Scientist: The target is a DNA-binding transcriptional regulator of the MarR family, from Barrientosiimonas, and we start from a 66-residue minibinder.

Target sequence: MPAPLPSDQELMSRLRRVMHALRHHSMAALEPYDLTPHQARAFLTISRACDDGAPMRLKDLADVLRIAPRSATEVTDALESGDLVRREPSPTDRRAMVLRVTDKGAKVAREVRAAQADQPLLATLSETDRRRLGEILGRLSTRAEATEKP

Starting binder: MMTREEKIENIAFLQALMDILKKMIKPLEKENKKNGSPEIKEEIQELSDAEFFAEEMKYNLEDQLQ

What is the site like?

Colleague: It is mostly helical, with hydrophobic residues such as Met19, Leu122 and Leu137 among many arginines. The binder lays two helices against it. Every structure and outcome we discuss is computed, and nothing is measured.

Scientist: Each trial alters the baseline, the best design so far. What does E9D do in the binder's first helix?

Colleague: Predicted binding is essentially unchanged. Aspartate is shorter than glutamate but keeps the negative charge and the salt bridge to the target's Arg131. The starting design remains the baseline.

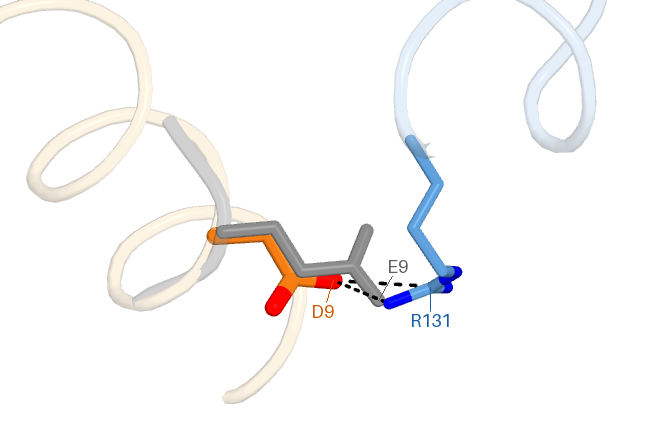
E9D beside the target's Arg131, with the old side chain gray, the new one orange and target residues blue. Only one of the repeated predictions is pictured each time, with dashes for its possible hydrogen bonds; the text counts only contacts that most of the models share.

Scientist: And M57L, in the second helix?

Colleague: Computed binding goes up. The binder's Met57 only grazes the target, whereas leucine packs against the target's Gln116 and Gln119. Its less flexible side chain may settle there more readily, although contacts also shift along the first helix. M57L enters the baseline.

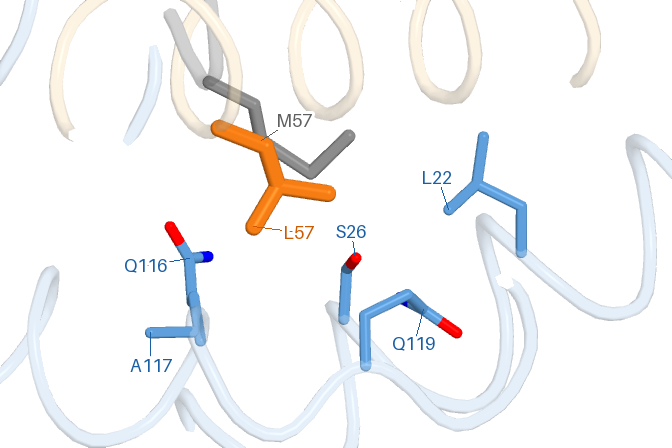
M57L with the target's Leu22, Gln116 and Gln119.

Scientist: What about D49E, also in the second helix?

Colleague: It ranks lower, so the binder keeps Asp49. Both acids pack against the target's Arg23 and form a salt bridge with it, and glutamate also reaches the target's Pro37. Those contacts don't explain the decline.

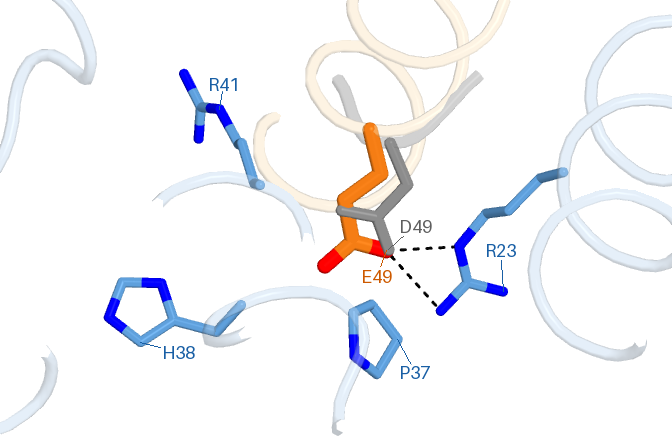
D49E with the target's Arg23, Pro37 and Arg41.

Scientist: How does F52Y+Y59L fare, further along that helix?

Colleague: Predicted binding is greatly reduced, and neither replacement is kept. The binder's Phe52 packs against the target's Arg41 and Leu44. Tyrosine retains Arg41 and hydrogen-bonds to the backbone of the target's Ala40, but loses Leu44. At binder position 59, leucine still touches the target's Arg48 but has no hydroxyl to maintain the hydrogen bond to its Asp51. Either loss could matter.

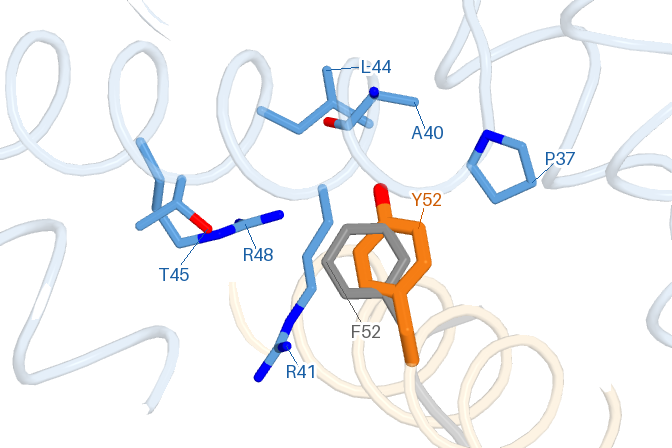
F52Y with the target's Ala40, Arg41 and Leu44.

Scientist: What happens with E43I+A50I+L57I, all in the second helix?

Colleague: The predicted effect is strongly negative, and the baseline stands. The original side chains provide a salt bridge to the target's Arg16, packing on its Met19, and packing on its Gln116 and Gln119, respectively. The variant cannot be placed reliably, so its contacts are unknown. Isoleucine branches close to the backbone and may fit these helical positions poorly, but no single replacement can be blamed.

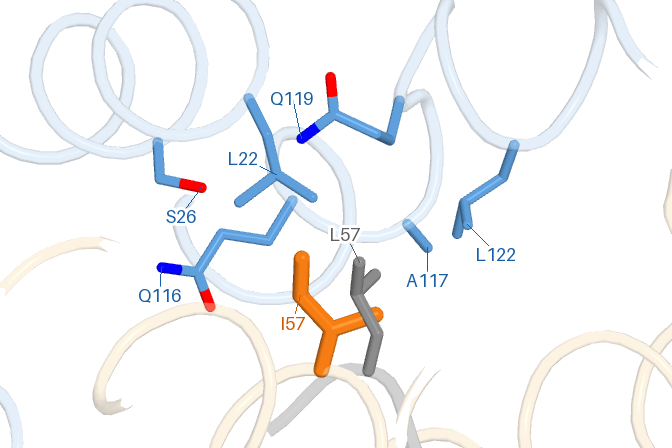
L57I with the target's Leu22, Gln116 and Gln119.

Scientist: And N60Q, near the end of that helix?

Colleague: Computed binding goes down, so Asn60 stays in the binder. It packs against the target's Arg113 and hydrogen-bonds to it. Glutamine also packs there, but its hydrogen bond goes to that arginine's backbone. The longer reach may place the amide less well.

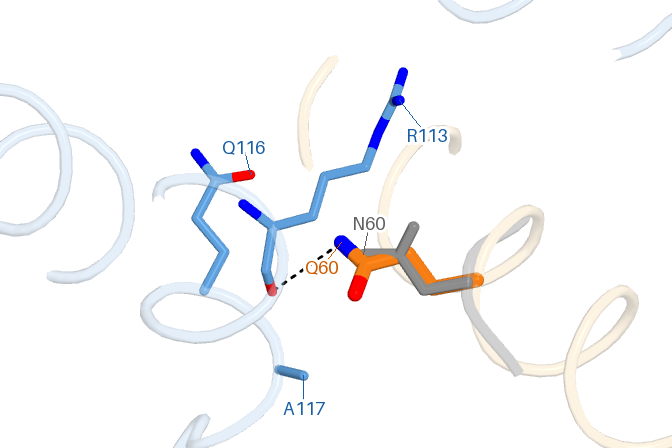
N60Q with the target's Arg113, Gln116 and Ala117.

Scientist: Back in the first helix, what does F13I+L14Y do?

Colleague: Predicted binding is improved, and both replacements join the baseline. The binder's Phe13 lies against the target's Leu121, Leu122, Arg130 and Leu133, while the smaller isoleucine sits on the target's Leu122 and Gly134. At binder position 14, tyrosine keeps leucine's contact with Leu122. Moving the aromatic bulk along by one residue may suit this hydrophobic patch, though the credit belongs to the pair.

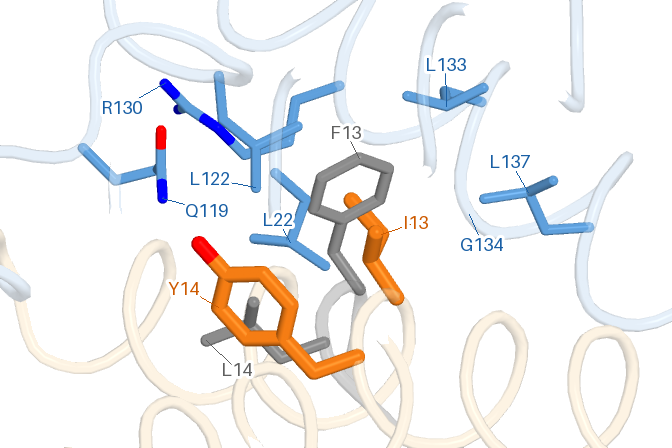
F13I+L14Y with the target's Leu122, Arg130, Leu133 and Gly134.

Scientist: How about F53W, in the middle of the second helix?

Colleague: This trial ranks lower and is set aside. The binder's Phe53 rests on the target's Arg23, Ser26, Met27 and Leu30. Tryptophan keeps those and adds the target's Leu22 and Leu44, but the binder's Leu17 and Leu21 lose contact with the target's Leu137 and Met19, respectively. The larger ring may gain local packing at the first helix's expense.

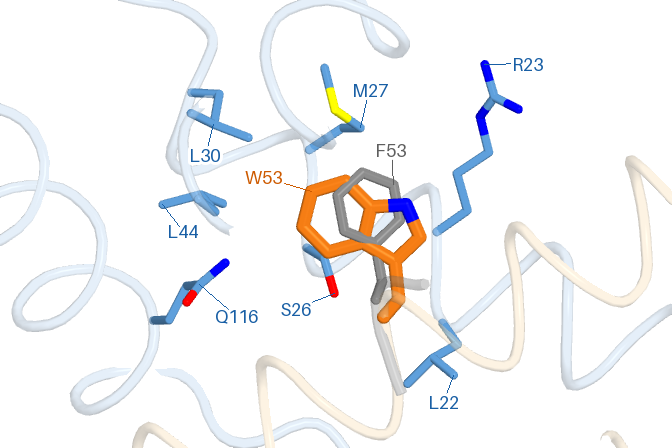
F53W with the target's Leu22, Arg23, Ser26, Met27, Leu30 and Leu44.

Scientist: And A16Q+F53M, with a replacement in each helix?

Colleague: Computed binding falls sharply, with no trustworthy placement of the binder, so both are dropped. The binder's small Ala16 packs against the target's Leu137, where a long polar glutamine may be awkward. Methionine at binder position 53 gives up the flat ring lying on the target's Met27 and Leu30. Either could be responsible.

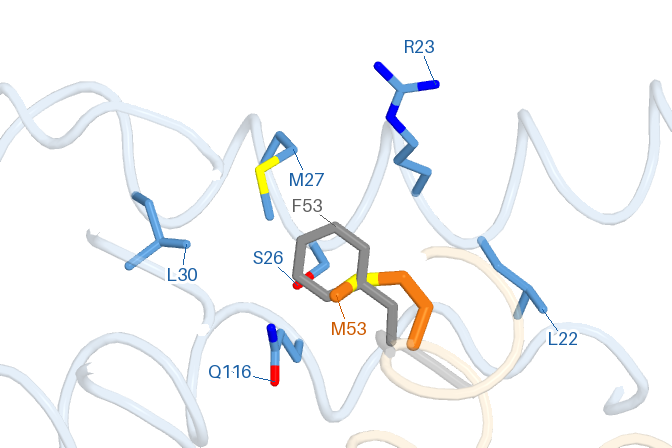
F53M with the target's Arg23, Ser26, Met27 and Leu30.

Scientist: What does the charge reversal D19K do in the first helix?

Colleague: It ranks about level with the baseline, which stays as it is. The binder's Asp19 just brushes the target's Ser141. Lysine packs against that serine, while the binder's Lys23 loses the target's Ala144. Charge seems to matter little here.

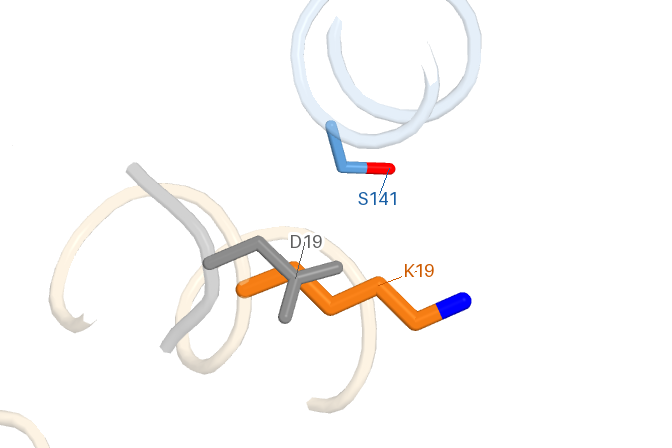
D19K beside the target's Ser141.

Scientist: And Y14F+L17K, in the same helix?

Colleague: Predicted binding is severely reduced, and neither is retained. The binder's Tyr14 packs on the target's Leu122, and its Leu17 on the target's Met19 and Leu137. No dependable pose emerges for the variant. Putting a charge among hydrophobic residues seems a likelier cause than removing a hydroxyl, but this trial cannot separate them.

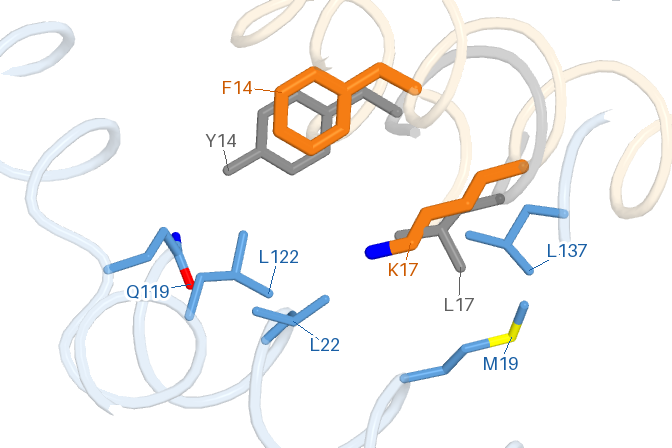
Y14F+L17K with the target's Met19, Leu122 and Leu137.

Scientist: What about D19E?

Colleague: The predicted effect is roughly neutral, so the binder keeps Asp19. The longer glutamate packs against the target's Ser141 and hydrogen-bonds to it. As with lysine, closer contact brings no clear benefit, perhaps because water serves that serine equally well.

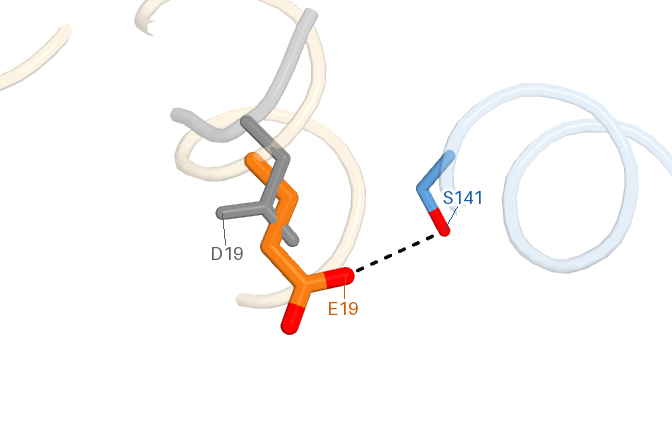
D19E beside the target's Ser141.

Scientist: How does E9D+N10T+L21A fare, all in the first helix?

Colleague: It ranks higher and becomes the baseline. The binder's Asp9 keeps the salt bridge to the target's Arg131 and no longer sits close to the like-charged Glu127 of the target, although the binder's Glu6 now does. Threonine at binder position 10 preserves the hydrogen bond to the target's Arg130 but leaves its Leu122. Alanine at binder position 21 still touches the target's Met19.

The smaller side chains may let the helix settle better, since the binder's Ile13 gains the target's Leu133 and its Tyr14 gains the target's Leu22. E9D alone made no clear difference earlier, so the other replacements or the combination probably matter.

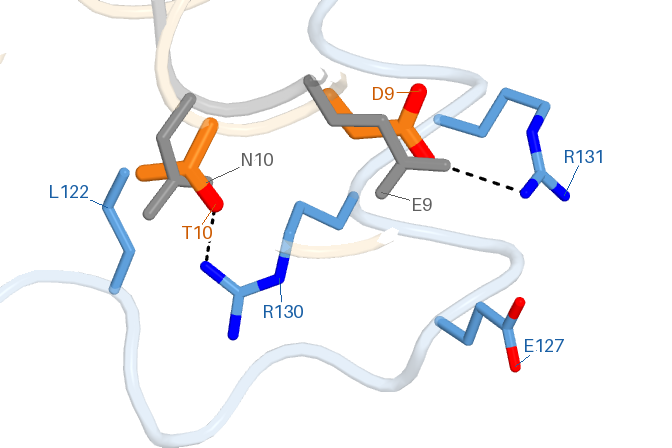
E9D+N10T with the target's Leu122, Glu127, Arg130 and Arg131.

Scientist: What comes of E6G+E43Q+D49Y, spread over both helices?

Colleague: The predicted effect is negative, and the baseline holds. Glycine at binder position 6 removes an acid near the target's Glu127, but also loses packing there and tends to weaken helices. Binder position 43 goes from marginal contact to none that persists. Tyrosine at binder position 49 packs on the target's Arg23, Pro37 and Arg41 but cannot form aspartate's salt bridge to Arg23. That loss may contribute.

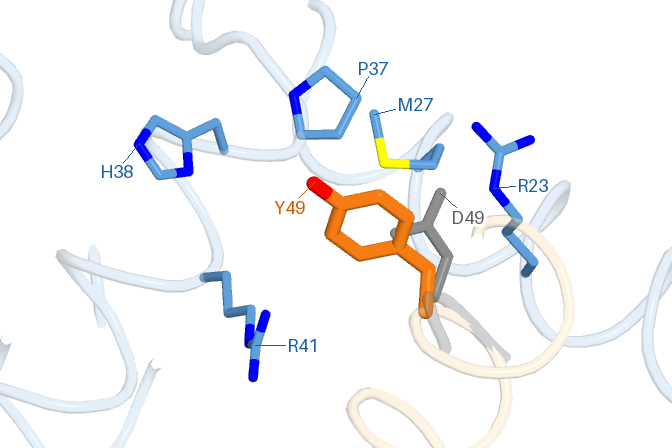
D49Y with the target's Arg23, Pro37 and Arg41.

Scientist: And I20F+A50M, again one in each helix?

Colleague: Computed binding goes far down, and both are discarded. The binder's Ile20 touches the target's Leu15, Met19, Leu137 and Ser141, whereas phenylalanine meets only its Leu15 and Leu140. At binder position 50, methionine extends beyond the target's Met19 to its His20 and Arg23. The binder's Ala21 and Met24 both lose Met19, suggesting that the added bulk disturbs a close fit.

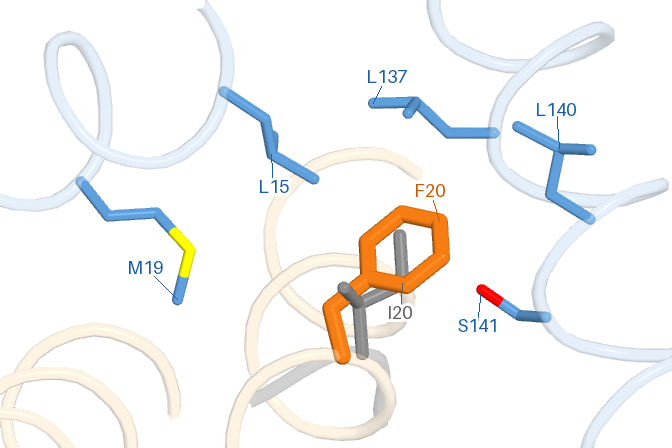
I20F with the target's Leu15, Met19, Leu137, Leu140 and Ser141.

Scientist: What does E46S+A54R do in the second helix?

Colleague: It ranks much lower, leaving the baseline intact. Serine at binder position 46 loses glutamate's hydrogen bond to the target's His20 and most of the contact with its Arg23. At binder position 54, arginine packs on the target's Leu22, which alanine hardly reaches, and hydrogen-bonds to its Ser26. However, the binder's Tyr14 loses Leu22, and its Ile20 and Ala21 lose the target's Met19. Crowding and the lost hydrogen bond could both contribute.

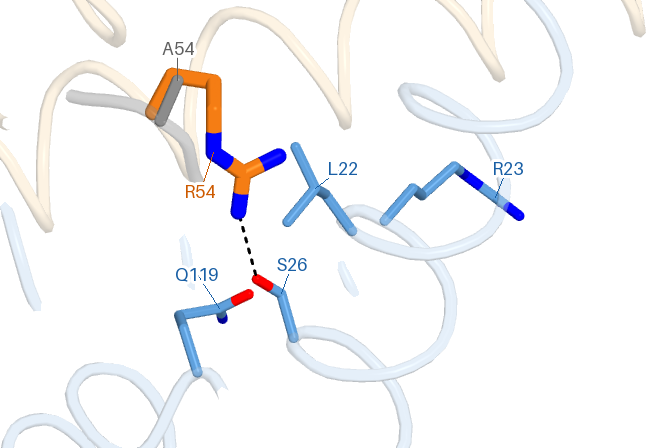
A54R with the target's Leu22, Arg23 and Ser26.

Scientist: How about E51Y+F52Y+D63K, in that same helix?

Colleague: Predicted binding is about unchanged, so none is adopted. Binder position 51 contributes little contact either way. The binder's Tyr52 again loses the target's Leu44, this time hydrogen-bonding to its Arg41. At binder position 63, lysine forms a salt bridge to the target's Asp52, where aspartate had no lasting contact. Gains and losses may cancel, and F52Y is evidently tolerable in some combinations.

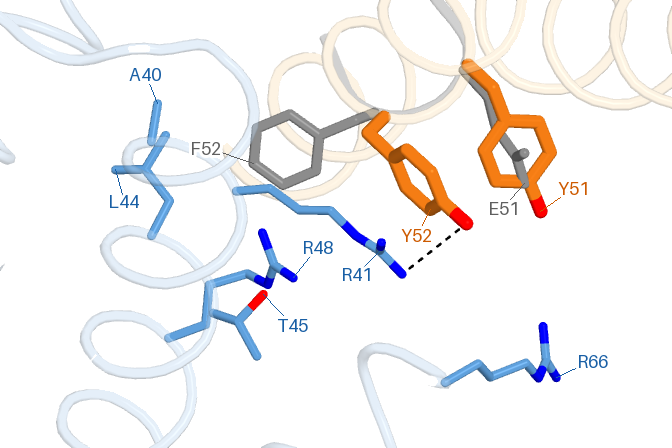
E51Y+F52Y with the target's Arg41, Leu44 and Arg66.

Scientist: And I20V+L47E, across the two helices?

Colleague: Predicted binding is markedly reduced, and neither carries forward. Valine at binder position 20 keeps the target's Leu15 and Met19 but no longer reaches its Leu137 or Ser141. Glutamate at binder position 47 puts a charge near Met19, which it only skims, as leucine did. Both valine and phenylalanine lose Leu137, suggesting that isoleucine's shape matters, although neither is tested alone.

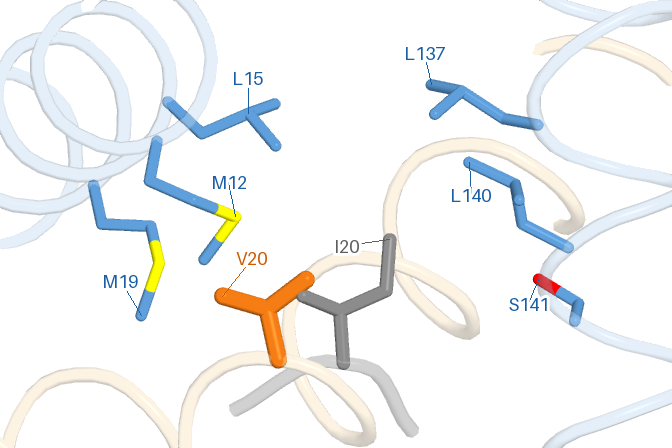
I20V with the target's Leu15, Met19, Leu137 and Ser141.

Scientist: Which design is best overall?

Colleague: The one carrying E9D+N10T+F13I+L14Y+L21A+M57L. It ranks far higher than the start, and its interface is predicted with confidence.

Its sequence is: MMTREEKIDTIAIYQALMDIAKKMIKPLEKENKKNGSPEIKEEIQELSDAEFFAEELKYNLEDQLQ

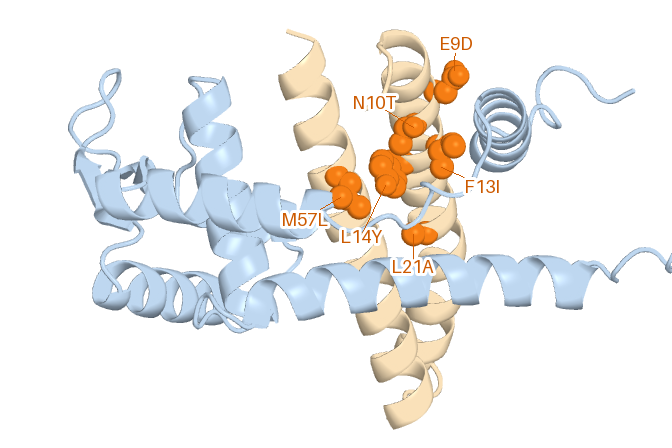
The final complex, with the target pale blue, the binder pale orange and side chains that differ from the start as orange spheres.

Scientist: So what does this target want from a binder?

Colleague: The predictions favor closely fitted hydrophobic side chains. In the binder's first helix, Ile13 and Tyr14 cover the target's Leu122, while Ala16, Leu17, Ile20, Ala21 and Met24 cover the region around its Met19 and Leu137. In the second, they favor a small Ala50 against the target's Met19, Phe53 against its Met27 and Leu30, and Leu57 beside its Gln116.

Around that core, the binder's acidic Asp9, Asp49, Glu55 and Glu56 pair with target arginines, and its Thr10, Glu46 and Tyr59 supply hydrogen bonds. Binder positions 49 and 60 prefer the shorter aspartate and asparagine, while position 19 tolerates either charge.

The predictions argue against tryptophan at binder position 53. Less certainly, because these come in combinations, they discourage charge at 17 or 47, resizing Ile20, and enlarging the alanines at 16, 50 and 54. An added contact is a poor trade if it unsettles the packing elsewhere.